# Residue replacements in a nanobody designed against a Brachyspira thermonuclease family protein

Target, a thermonuclease family protein from Brachyspira (possibly a single domain of it): MDGDTISYNNNLYRFIGIDAPELEQVYGKEARDYVSNLIKNSDKVSMLVSSYDIFDRILCHVLIDDVPLAYYMIEEKLAKETVLKYGDNGFSEIASNIVYLSKFQGRRKFTDPARYRRENR

Starting nanobody, numbered sequentially along the chain: QVQLVESGGGLVQAGGSLRLSCAASGITLSKHIMGWYRQAPGKERELVAGIGLSPSSTYYADSVKGRFTISRDNAKNTVYLQMNSLKPEDTAVYYCAAMRNYYSGYAYWGQGTQVTVSS

All structures and effects described here came from computation, and none was measured experimentally.

## CDR3 and the target helix around Asn97

The mutant with lysine in place of Arg100 and phenylalanine in place of Tyr106, both in the binder's CDR3, had higher predicted affinity than the starting design. Arg100 had only grazed target Asn97, whereas Lys100 formed a backbone hydrogen bond to it. Neither aromatic residue at 106 held a steady contact. Elsewhere, binder Lys31 gained a hydrogen bond to the backbone of target Asp65, and binder Gly105 a backbone hydrogen bond to target Glu93. These bonds suggested a better-seated binder, although neither replacement could be credited alone. This mutant became the reference, the design on which further replacements were made and against which they were judged.

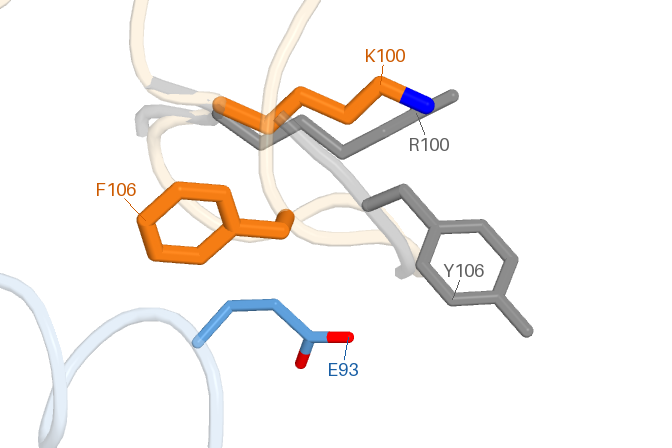
Lysine in place of Arg100 and phenylalanine in place of Tyr106, shown with target Glu93 (old side chains gray, new ones orange, target residues blue). In every panel, a dashed line is a polar contact in that particular model; the text counts only contacts that most of the models share.

When glycine was introduced in place of Tyr103 in CDR3, binding was predicted to strengthen. Both residues made only marginal contact with target Glu93, so the contacts did not explain the gain. Removing a bulky ring that did little at the interface may have let the loop settle more easily against the helix. Gly103 was carried forward.

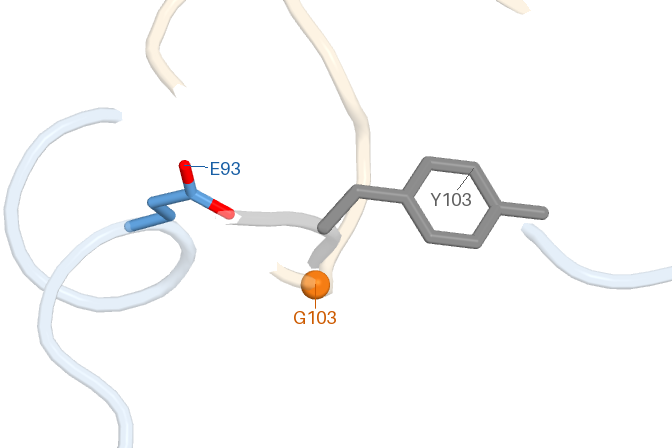
Glycine in place of Tyr103, shown with target Glu93.

In the mutant carrying lysine in place of Met99, also in CDR3, the modelled interaction was strengthened. Met99 had scarcely reached target Asn97 in the reference, but Lys99 packed against both Asn97 and Tyr100. Binder Phe106 also came to rest on target Ser92. Lysine combines a long hydrocarbon stem with a charged tip, which plausibly suited a surface that was part aromatic and part polar. No salt bridge appeared, so packing was the likelier source of the gain. Lys99 joined the reference.

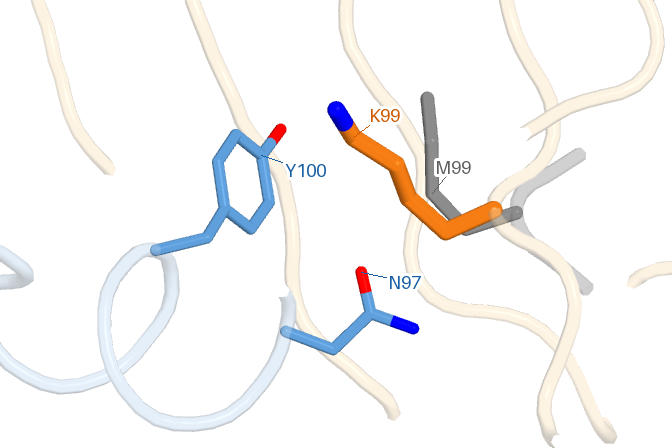
Lysine in place of Met99, shown with target Asn97 and Tyr100.

## Around target Glu75, Glu93 and Tyr100

Placing tyrosines at both Leu53 and Ser54 in CDR2 lowered the predicted affinity. Leu53 had packed on target Tyr72, and Tyr53 extended this to Val67, Tyr71 and Glu75 while keeping the backbone hydrogen bond to Glu75. Tyr54, however, lacked the backbone bond that Ser54 had made to Glu75 and only brushed the surrounding surface. Binder Ser57 gained a hydrogen bond to Glu75, but Lys31 lost its hold on target Asp65 and Val67, and Phe106 left target Ser92. The added bulk appeared to buy local packing at the expense of contacts in the other loops, although the effects of the two rings could not be separated. Neither was kept.

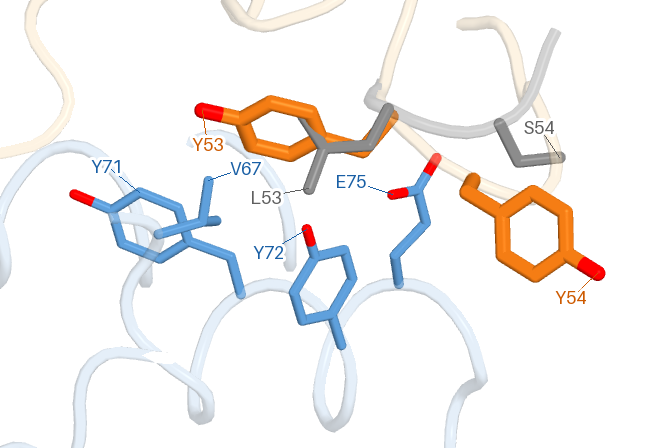
Tyrosines in place of Leu53 and Ser54, shown with target Val67, Tyr71, Tyr72 and Glu75.

With aspartate in place of Ser104 in CDR3, binding was expected to remain about the same. The serine had lain at the margin of target Glu93, and the aspartate brought a like charge close to that residue. Binder Tyr102 meanwhile gained packing on target Leu48. Any repulsion may have been softened by solvent or offset by this contact. The reference retained Ser104.

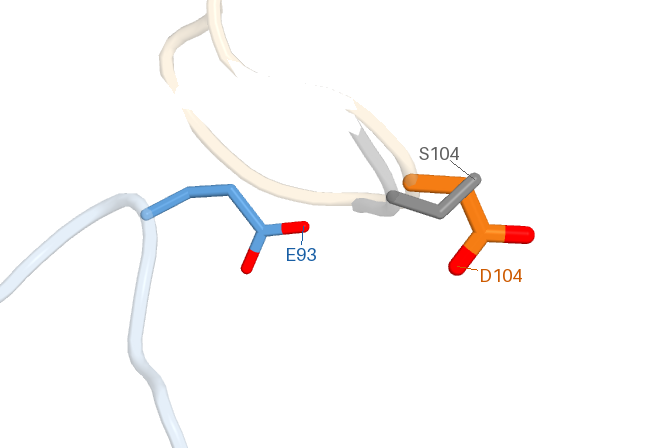
Aspartate in place of Ser104, shown with target Glu93.

In the mutant with proline in place of Ile33, in CDR1, the predicted interaction became stronger. Ile33 had packed on target Asn97, Tyr100 and Leu101, and proline kept these partners while adding Tyr71. Binder Leu53 also gained packing on target Val67, Tyr71 and Glu75. In exchange, binder Asn101 lost its backbone hydrogen bond to Tyr71, and Tyr102 came away from target Leu63 and Asp66. A nonpolar ring suited this largely hydrophobic patch, and proline may have fitted it better than the β-branched isoleucine. Pro33 was adopted into the reference.

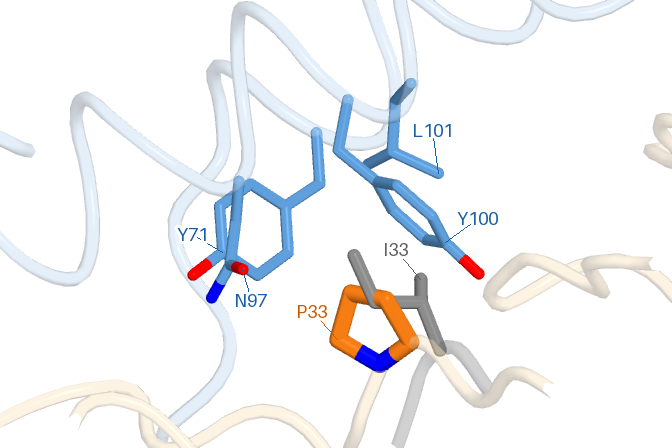
Proline in place of Ile33, shown with target Tyr71, Asn97, Tyr100 and Leu101.

## CDR2 and neighbouring CDR1

Valine in place of Ile51, together with histidine in place of Ser54, left the predicted affinity essentially level. In this part of CDR2, valine was as loosely associated with target Tyr100 and Phe104 as isoleucine had been, and His54 preserved the backbone hydrogen bond to target Glu75. Binder Lys31 gained a salt bridge with target Asp66, while Asn101 lost packing on target Pro68. Position 54 could evidently hold a ring in this setting, perhaps because the backbone bond survived. The reference was unchanged.

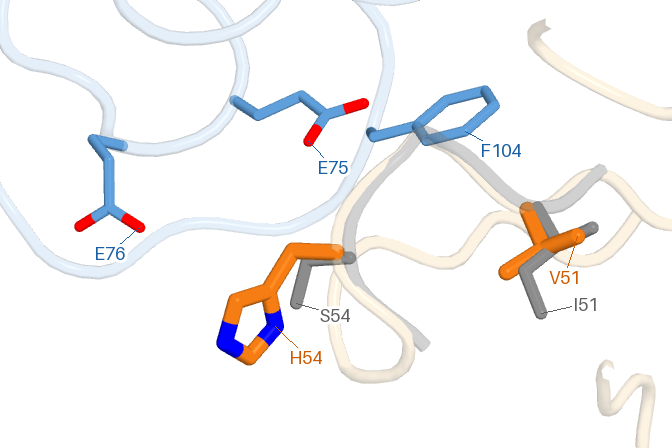
Histidine in place of Ser54 and valine in place of Ile51, shown with target Glu75, Glu76 and Phe104.

When leucine was put in place of Thr58 in CDR2, the modelled binding persisted with little change. Thr58 had been only lightly in touch with target Phe104 and Gln105, whereas Leu58 formed a backbone-to-backbone hydrogen bond with Gln105. Binder Asn101 again lost its packing on target Pro68. The new bond did not involve the leucine side chain, and the extra hydrophobic surface seemed to find no partner. The replacement was not retained.

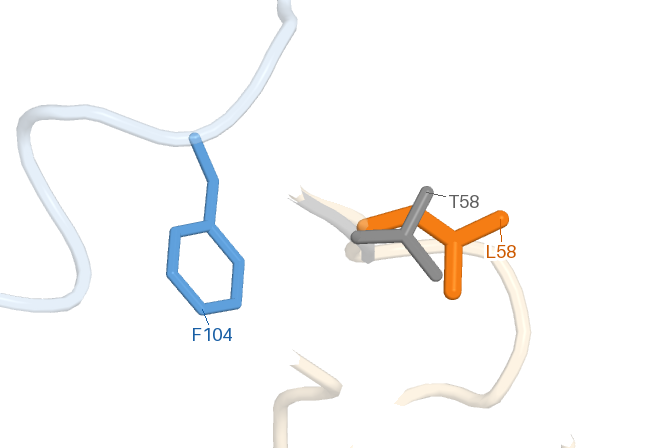
Leucine in place of Thr58, shown with target Phe104.

In the mutant bearing glutamine in place of Gly52, in CDR2, the predicted interaction was greatly weakened. Gly52 had sat just within reach of target Glu75, Leu101 and Phe104, and with glutamine the binder could not be placed reliably on the target. No new contacts could therefore be interpreted. The sparse contacts of the glycine probably concealed a tight space, or a backbone shape that glutamine could not readily adopt. Gly52 stayed.

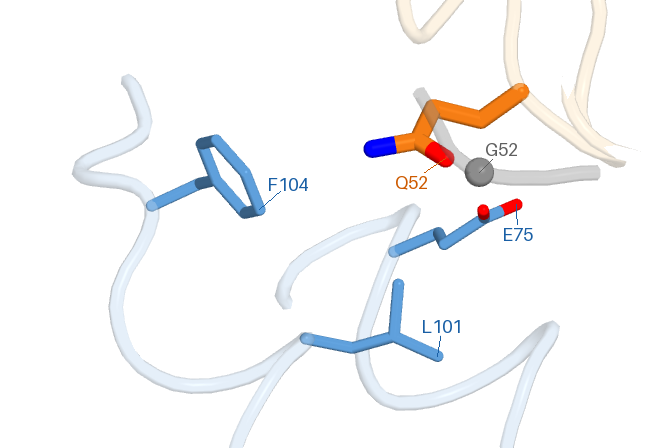
Glutamine in place of Gly52, shown with target Glu75, Leu101 and Phe104.

Tyrosine in place of Met34, in CDR1, registered about the same predicted affinity as the reference. Both residues hydrogen-bonded to target Tyr100 through their backbone, which probably explained the tolerance of a different side chain. Binder Lys31 formed a salt bridge with target Asp66, and Asn101 lost packing on target Pro68, with no clear net effect. Met34 was kept.

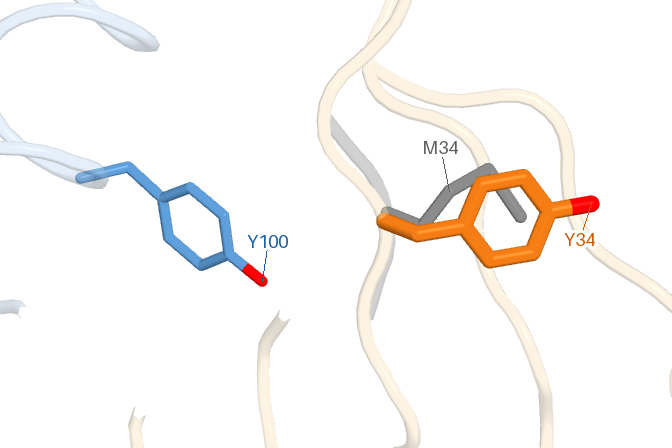
Tyrosine in place of Met34, shown with target Tyr100.

## Contacts across the three binding loops

When arginine was introduced in place of Gly103 in CDR3, binding was predicted to weaken sharply. Although arginine could in principle pair with target Glu93, it merely skimmed that residue and Ser92. Binder Lys100 gained packing and a backbone hydrogen bond with Glu93, but Leu53 lost target Val67, Asn101 lost its hydrogen bond to target Tyr71, and Phe106 lost Ser92. Taken with the earlier tyrosine, this suggested that a large side chain at 103 hindered the seating of the binder, even with a complementary charge nearby. The reference kept its glycine.

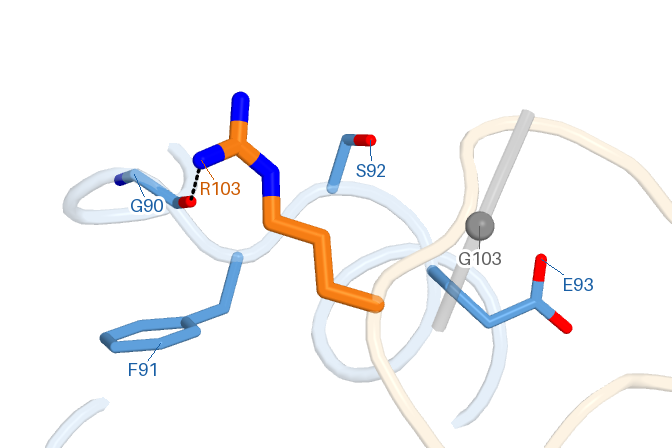
Arginine in place of Gly103, with the old binder laid onto the new pose, shown with target Gly90, Phe91, Ser92 and Glu93.

In the mutant with serine in place of Gly50, in CDR2, the modelled interaction was severely weakened. The glycine had made only faint contact with target Tyr100 and Phe104, and the serine mutant yielded no trustworthy binding arrangement. By inference, there was too little room beside these rings for even a small polar side chain. The replacement was discarded.

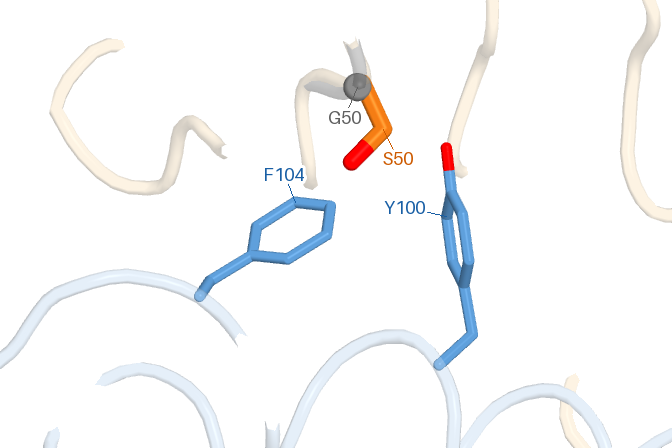
Serine in place of Gly50, with the mutant laid onto the earlier design's pose, shown with target Tyr100 and Phe104.

Glycine in place of Pro33, in CDR1, produced a large fall in predicted affinity. Proline had packed on target Tyr71, Asn97, Tyr100 and Leu101, whereas glycine held no steady contact. Binder Lys31 lost its bond to target Asp65, and Leu53 lost target Val67. Binder Asn101 traded its hydrogen bond to Tyr71 for one through its backbone, and Tyr102 gained packing on target Leu63 and Ile94, but these changes did not compensate. The patch apparently needed a nonpolar side chain to fill it, and Pro33 remained.

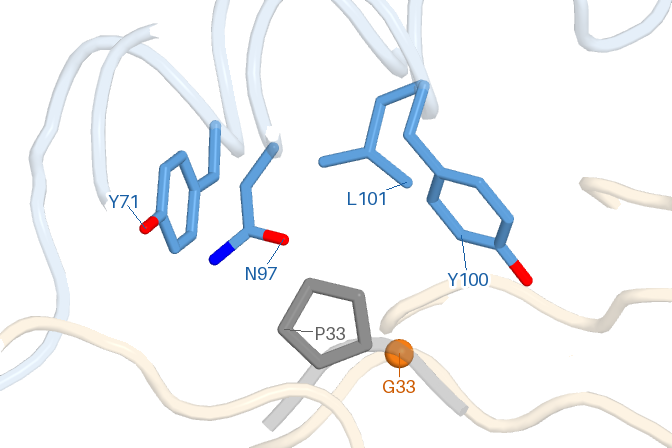
Glycine in place of Pro33, shown with target Tyr71, Asn97, Tyr100 and Leu101.

With leucine in place of Asn101 and asparagine in place of Phe106, both in CDR3, binding was expected to weaken. Asn101 had packed on target Pro68 and Tyr71 and hydrogen-bonded to the latter, whereas leucine made only a backbone bond to Tyr71. Phe106 had covered target Ser92, Glu93 and Ser96, but asparagine hardly reached Glu93. Binder Tyr102 gained target Leu63 and Ile94, while Pro33 lost Tyr71 and Asn97, and Leu53 lost Val67. The disturbance thus extended to the other loops, and this mutant alone could not show which replacement caused it. Both were dropped.

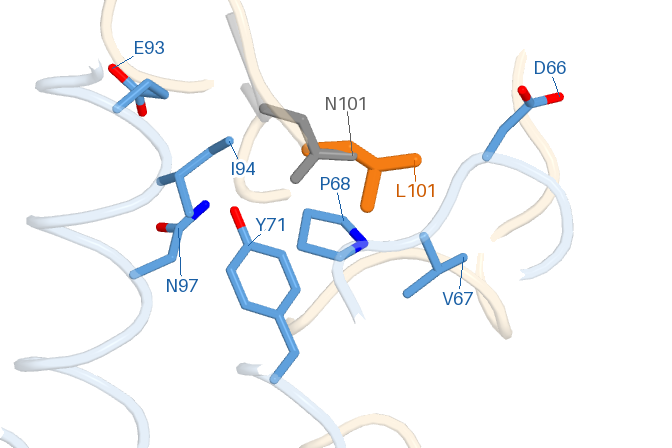
Leucine in place of Asn101, shown with target Asp66, Val67, Pro68, Tyr71, Glu93, Ile94 and Asn97.

In the mutant with serine in place of Phe106, the predicted interaction was preserved. Serine gave up the packing on target Ser92, Glu93 and Ser96, so an aromatic ring on this polar stretch of helix seemed to contribute little. This pointed to the leucine at 101 as the likelier cause of the preceding decline, although it was never tested alone. The reference retained Phe106.

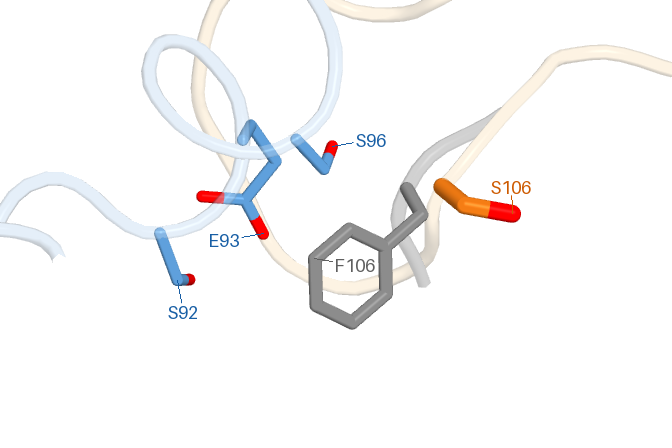
Serine in place of Phe106, shown with target Ser92, Glu93 and Ser96.

Leucine in place of Pro33 gave a predicted affinity comparable to that of the reference. It packed on the same target residues as proline: Tyr71, Asn97, Tyr100 and Leu101. Binder Leu53 lost packing on target Val67, Tyr71 and Glu75, while Tyr59 gained target Lys103, Tyr102 gained target Leu63, and Asn101 gained a backbone bond to Tyr71. The rigidity of proline therefore appeared dispensable. Coverage of the patch, including the Tyr71 that Ile33 had missed just before its replacement, better fitted the results at this position. Pro33 was kept.

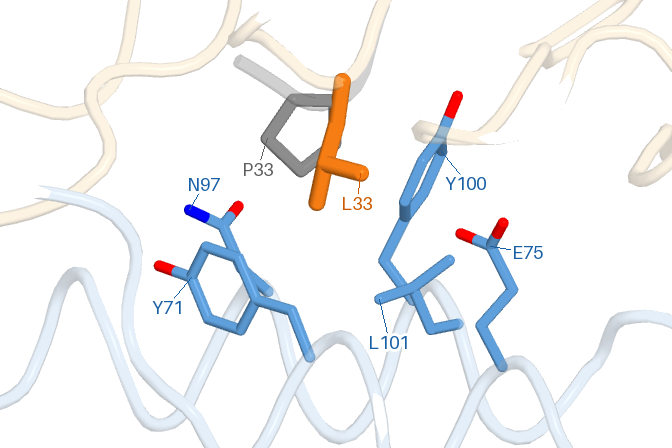
Leucine in place of Pro33, shown with target Tyr71, Glu75, Asn97, Tyr100 and Leu101.

## The final interface

The best design carried Pro33, Lys99, Lys100, Gly103 and Phe106. Its interface was modelled with confidence, and it was predicted to bind far better than the starting nanobody.

Final sequence: QVQLVESGGGLVQAGGSLRLSCAASGITLSKHPMGWYRQAPGKERELVAGIGLSPSSTYYADSVKGRFTISRDNAKNTVYLQMNSLKPEDTAVYYCAAKKNYGSGFAYWGQGTQVTVSS

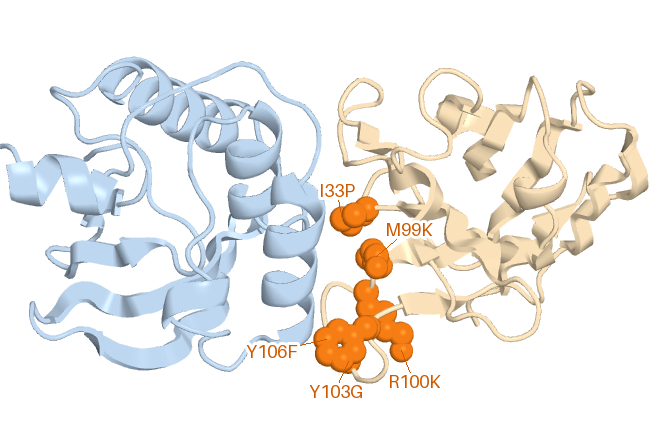
The whole final complex, with the target in pale blue, the binder in pale orange and the side chains that differ from the start as orange spheres.

The predictions favored a binder that filled the helical patch formed by target Tyr71, Asn97, Tyr100 and Leu101. Proline or leucine at binder position 33 did this best, supported by Lys99 lying against Asn97 and Tyr100. Around that centre, binder Leu53 packed on target Val67, Tyr71, Tyr72 and Glu75, and the small polar Asn101 hydrogen-bonded to Tyr71. Backbone bonds joined binder positions 53 and 54 to Glu75, 34 to Tyr100, and 100 to Asn97. At the edges, binder Lys31 reached the target loop at Asp65, framework Leu47 rested on Tyr100, and Tyr59 on Phe104.

The predictions also favored glycine at binder positions 50, 52 and 103, where every side chain tried fared worse despite the glycines' scant contacts. Positions 34, 51, 58, 104 and 106 tolerated change, as did 54 with histidine. The changes to avoid, on this computed evidence, were adding bulk at those glycines, emptying position 33, placing tyrosines at 53 and 54 together, and combining leucine at 101 with asparagine at 106.